# Nanobody mutations at the surface of a DUF4062 protein

Target, a DUF4062 domain-containing protein from Chloroflexota: MPPIRLYVSSSPELAPEREALGRAVASLPVSIGWEIHHTPAPGEPVGEVLPFVASCDLYVAILGADFAAPMGSEWQRAMEGERYVLAFYREGLHSPSAQWVLQQRQVEWEPFTSVGDLEGLLVRRLARVLLDRGERLGLHLEDVEGLLALLAEEGERPDEPDRRRGAGRSGVILGREGPAR

Starting nanobody (VHH): QVQLVESGGGSVQAGGSLRLSCAASGSISSFQNMAWFRQAPGKGREGVAVIFEGTGRTDAVKGRFTISQDNAKNTLYLQMNSLKPEDTAMYYCAAIPKGDNIIISLGPEYYDYWGQGTQVTVSS

Predicted starting complex, target first:
């Protein structure tokens, strides 16, 4: 069974968040393998990763304070390739470019406050993506049962509307009238 | 030149427990991830559990086995509970070196470093 190809776009200072993604993936109760590529180190060319971005099964954007180079090239390639996107932003101060990206609402951006918070979100959102796309990704029945049990344990309700599924709108609660960032 | 050495195998009655250890000659923090595999007679190597940065999953054993690591002791563990005769196999420790990309898989083809194995025999 071929591995799931995942690309994670993030700036270099978010290494702990990228590691949280790896842990989230490792915790999922599925037999499928994962091949995870990420934004190159500073000074490394982005062009060598763009073919992977164009064809990945899942694109994960993790935004800190800034939407820094080369994230724009990665983003453009993922949008052009109509990749499936999960998008997360760290609460706090955002540069004008990060604010602009968040305000475009090309995808549903989900806030997080800490690496641990993000890890929990990633487990739930990855489990939902796998359930939604499982036949295409080659999941077995045992994988599906494990993912459903995981989501029930994490507090997901079985009868909630489809808005809890993958990209687009998820259960993100922004919930504060008039706060500044 | 990293070497992996398994220990803790042996014979146990069904329902018993064993804890396997894998000692690394270099720091286990130099590996991207580590895993346990097993091979029963006449069968191929089967992935049992994989660990990435302290987080592990198990695949073949429905929560009876737990993978863990102790970086201070430079050791990977497999705690095996509720053992069954079908768990009888040679158990191997394996590792992937750190690289640019992250591979989280129980496919044996991804693993560069292997121990020589430790036998586990479960009698009824």
């Amino acid at each position: 069974m071929p591995p799931i190809r995942l690309y994670v776009s993030s700036s270099p200072e978010l290494a702990p968040e990228r590691e949280a993604l790896g842990r989230a993936v490792a915790s999922l109760p599925v037999s499928i393998g994962w091949e995870i590529h990420h934004t190159p180190a500073p000074g490394e060319p982005v062009g060598e990763v763009l073919p992977f971005v164009a064809s990945c099964d899942l694109y994960v954007a993790i935004l800190g304070a800034d939407f820094a180079a080369p994230m724009g090239s990665e983003w453009q390639r993922a949008m052009e390739g109509e990749r499936y996107v999960l998008a997360f932003y760290r609460e706090g101060l955002h540069s004008p470019s990060a604010q602009w990206v968040l305000q475009q609402r090309q995808v549903e951006w989900e806030p997080f406050t800490s690496v641990g918070d993000l890890e929990g979100l990633l487990v739930r959102r990855l489990a939902r993506v796998l359930l939604d796309r499982g036949e295409r990704l080659g999941l077995h029945l045992e994988d599906v049962e494990g993912l459903l049990a995981l989501l029930a344990e994490e507090g997901e309700r079985p009868d909630e509307p489809d808005r809890r599924r993958g990209a687009g709108r998820s259960g993100v609660i922004l919930g504060r009238e008039g706060p500044a960032r | 030149q990293v070497q992996l050495v398994e220990s803790g195998g042996g014979s146990v009655q069904a329902g018993g427990s064993l804890r396997l250890s894998c000692a690394a000659s270099g720091s286990i923090s130099s590996f991207q991830n580590m895993a346990w595999f097993r091979q029963a007679p006449g069968k191929g190597r089967e992935g049992v559990a994989v660990i990435f940065e302290g987080t592990g999953r198990t695949d073949a054993v429905k929560g009876r086995f737990t993978i863990s690591q102790d970086n201070a002791k430079n050791t990977l563990y497999l705690q095996m509970n509720s053992l069954k005769p079908e768990d009888t196999a040679m158990y191997y420790c394996a590792a992937i070196p750190k690289g640019d990309n992250i591979i989280i898989s129980l496919g044996p083809e991804y693993y560069d470093y292997w121990g020589q194995g430790t036998q586990v025999t479960v009698s009824s």

The site comprises a target helix bearing E19, G22, R23 and V25–S27, a loop containing V30–I32, and the strand W34–H38. The binder's CDR2 meets the helix and loop, while CDR3 pairs with the strand and reaches the helix.

All structures and binding effects reported here come from prediction, not measurement. Numbering is sequential along each chain, without an antibody scheme. Each mutant is built on and compared with the template, the best design so far.

## 1. F52Q and I104L

Binder F52 packs against target G22 and R23; binder I104 covers target G22, V25 and A26 and forms a backbone hydrogen bond with W34. There is reason to expect that F52Q with I104L makes binding much weaker. No reliable pose emerges. Either mutation could spoil the fit against the helix.

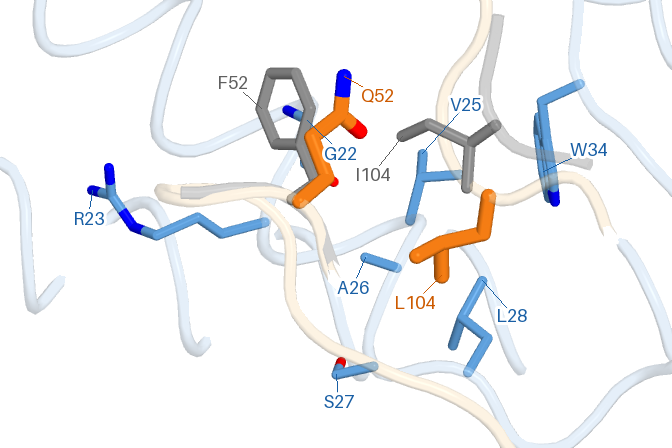
F52Q and I104L overlaid on the template pose near target G22, R23 and A26, with old side chains gray, new ones orange and target residues blue. In every panel, a dashed line is a polar contact in that particular model; the discussion ignores those that don't recur across predictions.

## 2. N101Q

Binder N101 touches and hydrogen-bonds to target H37. On prediction, N101Q seems binding-neutral. Glutamine keeps both interactions, suggesting room for a longer amide.

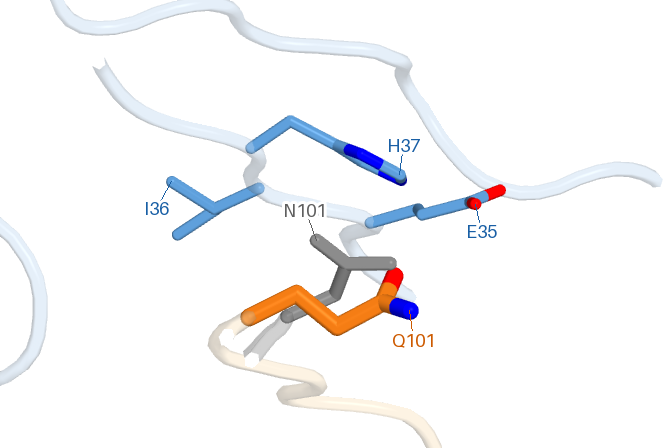
N101Q beside target E35, I36 and H37.

## 3. F52L and I104L

Both original binder residues lie against the target helix around G22. The complex bearing F52L and I104L is predicted to be far looser than the template's. Its arrangement is uncertain. Hydrophobicity alone appears insufficient, although the shared I104L prevents a separate verdict on F52.

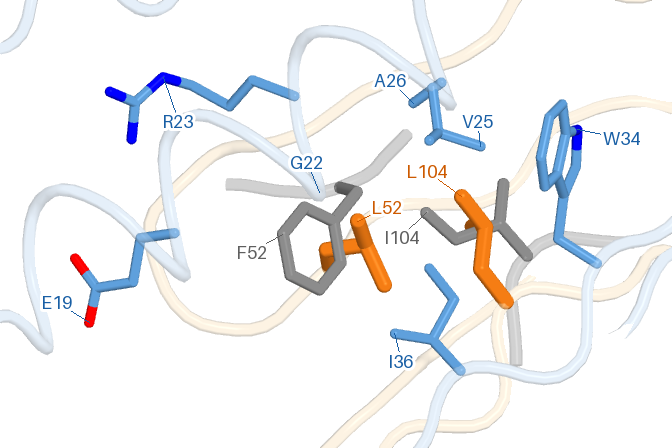
F52L and I104L near target G22, R23, V25 and A26.

## 4. N101P and Y111L

Binder N101 bonds to target H37, while binder Y111 has no lasting target contact. Consider N101P with Y111L, which tends to leave modelled binding alone. Proline gives up the hydrogen bond but packs on target E35 and H37, and binder D100 gains packing and a hydrogen bond at target H38. These changes may offset one another. L111 stays off the interface.

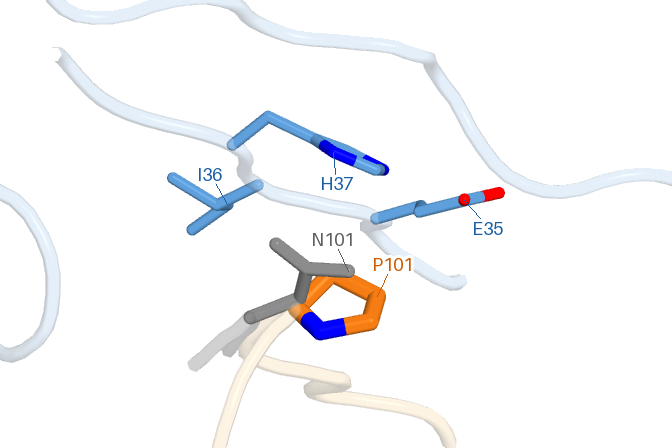
N101P beside target E35, I36 and H37.

## 5. R57L and I102L

Binder R57 hydrogen-bonds to the backbone of target V30; binder I102 packs on and pairs backbones with target I36. The R57L/I102L mutant looks like a far worse binder in the model. It cannot be placed with confidence. Leucine's side chain cannot replace arginine's hydrogen bond, a plausible cause that this pair does not isolate.

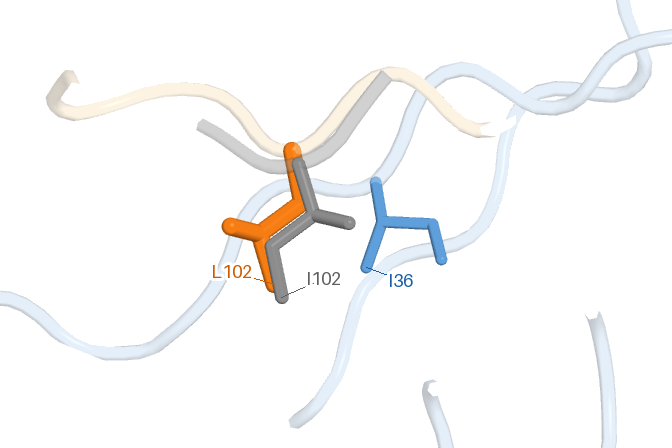
I102L beside target I36.

## 6. E53S

Binder E53 forms a salt bridge with target R23 but also presses against the like-charged E19. With E53S, the predicted hold on the target tightens. Serine packs on and hydrogen-bonds to R23. Relief of repulsion probably outweighs the lost salt bridge, even though binder D100 now approaches the acidic target E44. This mutant becomes the template.

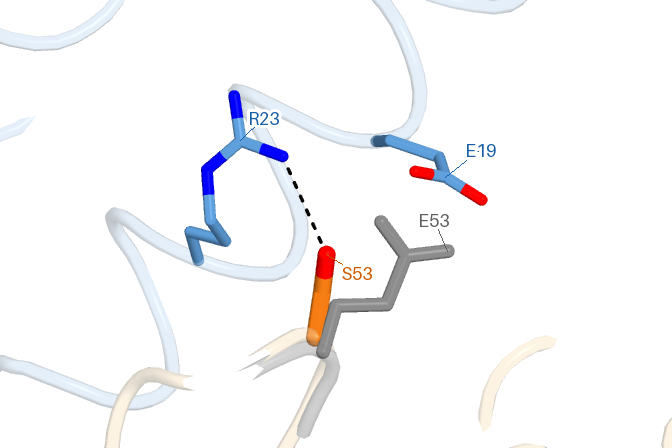
E53S with target E19 and R23.

## 7. S53N

Binder S53 rests on target R23 and hydrogen-bonds to it. S53N is expected to weaken binding. Asparagine only grazes target E19 and R23, so neutrality is apparently not enough: the compact hydroxyl may fit better. S53 stays.

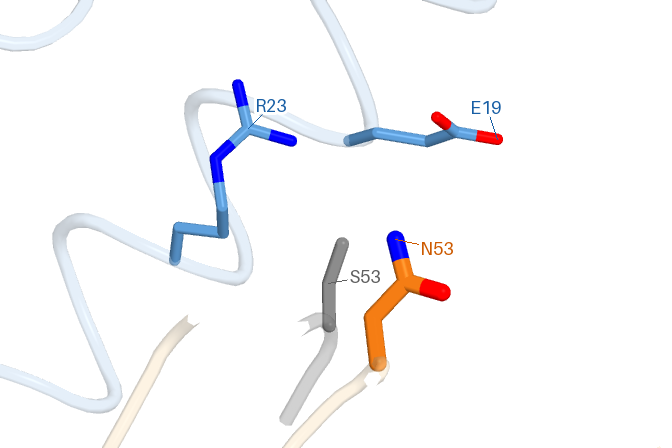
S53N with target E19 and R23.

## 8. S53D and T55P

Binder S53 engages target R23, and binder T55 lies across target R23, A26 and S27. S53D with T55P seems to hurt computed binding badly. No dependable complex is found. Aspartate could restore repulsion from target E19, and proline could distort CDR2.

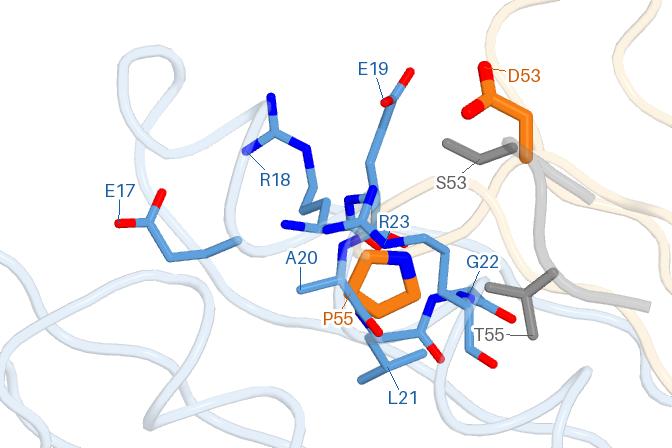
S53D and T55P overlaid on the template pose near target E19, G22 and R23.

## 9. G56D

Binder G56 just brushes target A26. The G56D complex is predicted to be much looser than the template's. The pose moves, aspartate finds no stable partner, and binder S53 and T55 lose target R23. The loop may depend on glycine's small size or backbone freedom.

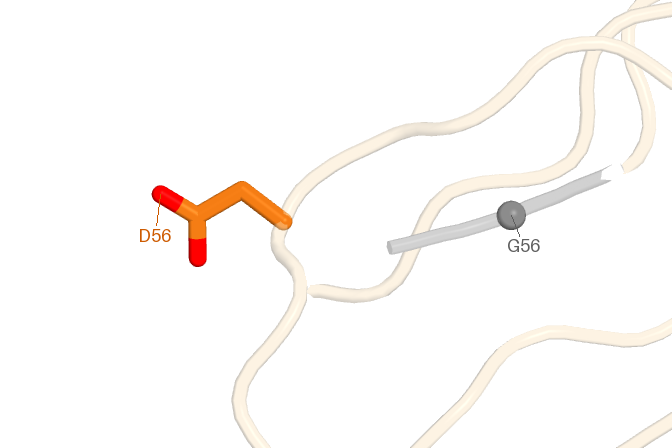
G56D, with the template binder overlaid on the new pose and no target residue close enough to draw.

## 10. T55V and N101P

Binder T55 packs on target R23, A26 and S27, and binder N101 bonds to target H37. Together, T55V and N101P tend to improve modelled binding. Valine keeps threonine's contacts, while proline packs on target E35 and H37. Binder S53 reaches target E19; binder D100 leaves target E44 and trades its backbone bond to H38 for packing and another hydrogen bond there.

The neutral mutant 4 also carried N101P, hinting that a nonpolar valine suits the helix face, but neither mutation is tested alone. Both enter the template.

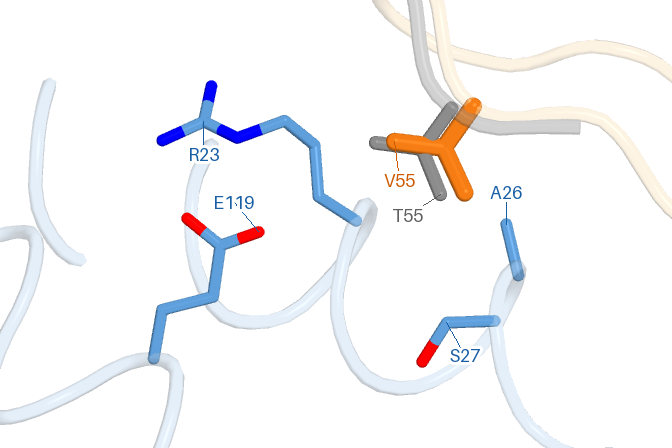
T55V against target R23, A26 and S27.

## 11. N33T and I102L

Binder N33, in CDR1, makes no persistent target contact, whereas binder I102 pairs with target I36. The N33T/I102L mutant is modelled as a better binder than the template. T33 remains off the interface and L102 keeps the packing and backbone bond, so the contacts do not explain the gain. Both mutations are carried forward. Tolerance of I102L here points toward R57L as the liability in mutant 5.

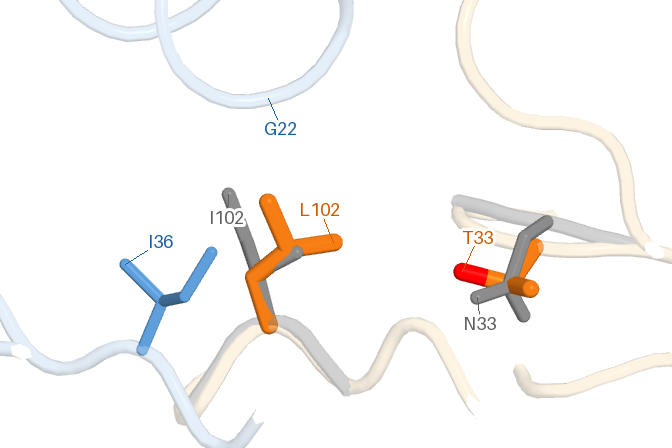
N33T and I102L, with target G22 and I36.

## 12. R57W and I104A

Binder R57 now bonds to the backbones of target V30 and I32, and binder I104 covers target G22, V25 and A26. With R57W and I104A, the computed hold loosens sharply. The binder has no well-defined placement. Tryptophan probably cannot reproduce arginine's bonds, and alanine removes hydrophobic bulk; either could be responsible.

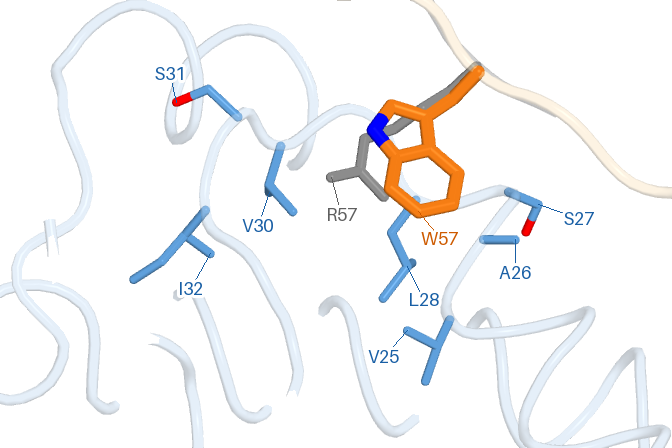
R57W overlaid on the template pose near target V30, S31 and I32.

## 13. D100Q and P101I

Binder D100 packs on and bonds to target H38, while binder P101 touches target E35 and H37. D100Q with P101I is expected to make binding neither stronger nor weaker. Glutamine hydrogen-bonds to target E44 instead, and isoleucine retains H37. This stretch of CDR3 appears adaptable, and the template stands.

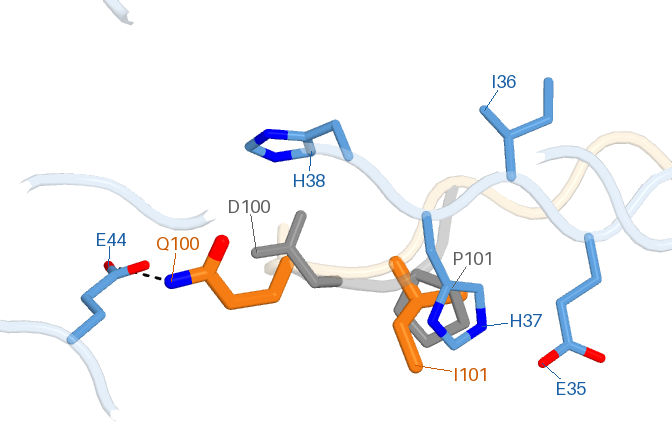
D100Q and P101I near target H37, H38 and E44.

## 14. Y110F

Binder Y110 makes only glancing contact with target P3. Y110F seems neutral for predicted binding. Phenylalanine packs on P3, but this contact is probably too peripheral to matter. Y110 is kept.

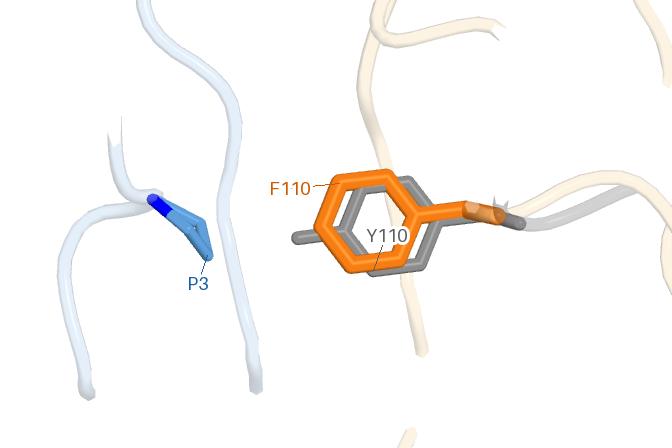
Y110F beside target P3.

## 15. S53R and L102A

Binder S53 now hydrogen-bonds to both target E19 and R23, and binder L102 packs on target I36. The complex bearing S53R and L102A is likely far looser, by prediction. Arginine forms a salt bridge with E19 but loses R23, and alanine keeps only the backbone bond to I36. Binder F52 gains target A26 while losing E19 and R23, and binder I104 loses target G22. The salt bridge apparently cannot repay the lost packing, whichever mutation matters more.

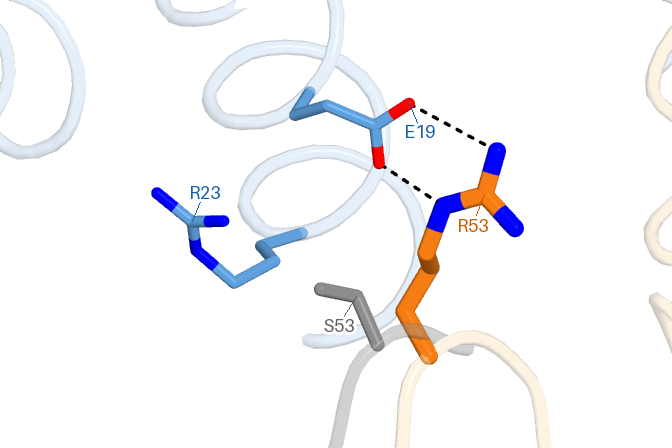
S53R with target E19 and R23.

## 16. D100G and L102I

Binder D100 engages target H38, and binder L102 pairs with target I36. D100G with L102I tends to leave computed binding unchanged. Glycine makes no steady contact, while isoleucine preserves both I36 interactions. Binder P101 loses target E35, and binder R57 gains packing on target V30. The D100 side chain looks dispensable, and neither mutation is adopted.

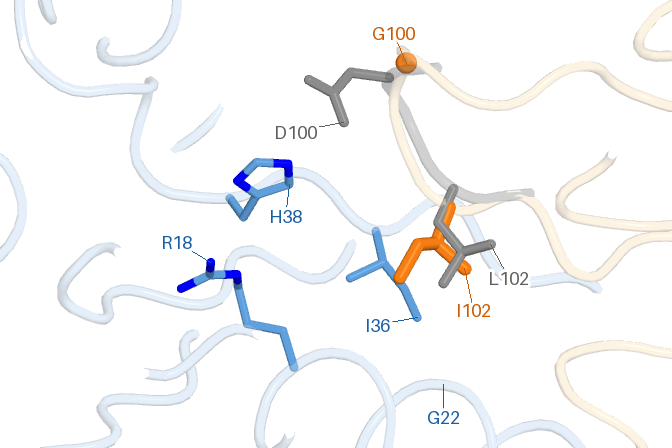
D100G and L102I near target I36 and H38.

## Final design and site preferences

The best design is mutant 11, carrying N33T, E53S, T55V, N101P and I102L. Its interface is confidently modelled, and its predicted binding is far better than that of the starting nanobody.

Final sequence: QVQLVESGGGSVQAGGSLRLSCAASGSISSFQTMAWFRQAPGKGREGVAVIFSGVGRTDAVKGRFTISQDNAKNTLYLQMNSLKPEDTAMYYCAAIPKGDPLIISLGPEYYDYWGQGTQVTVSS

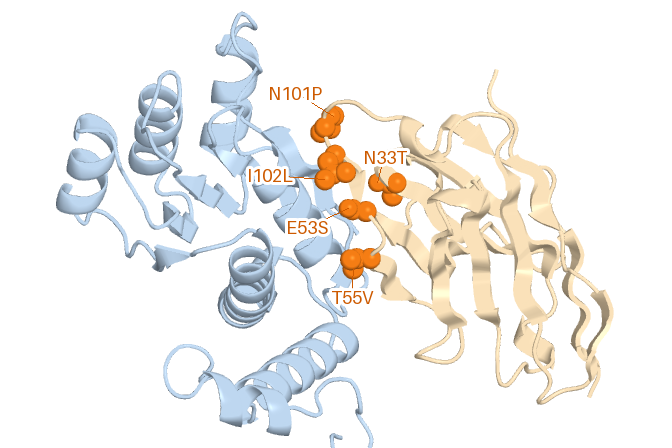
The final complex, with the target pale blue, the binder pale orange and side chains that differ from the start as orange spheres.

Against the target helix, the predictions favor a small hydroxyl at binder position 53, between target E19 and R23, with valine at 55 and glycine at 56. They also favor retaining binder F52 and I104 around target G22, and R57 for bonding to the target loop backbone, although these three are changed only in double mutants.

Along the target strand, the favored binder pairs its backbone with W34 and I36 through positions 104 and 102, with leucine or isoleucine at 102. Binder positions 100 and 101 accept varied side chains, and 110 and 111 appear to matter little.

The predictions argue against charge or extra bulk at binder position 53, aspartate at 56, and trading close hydrophobic packing for a salt bridge.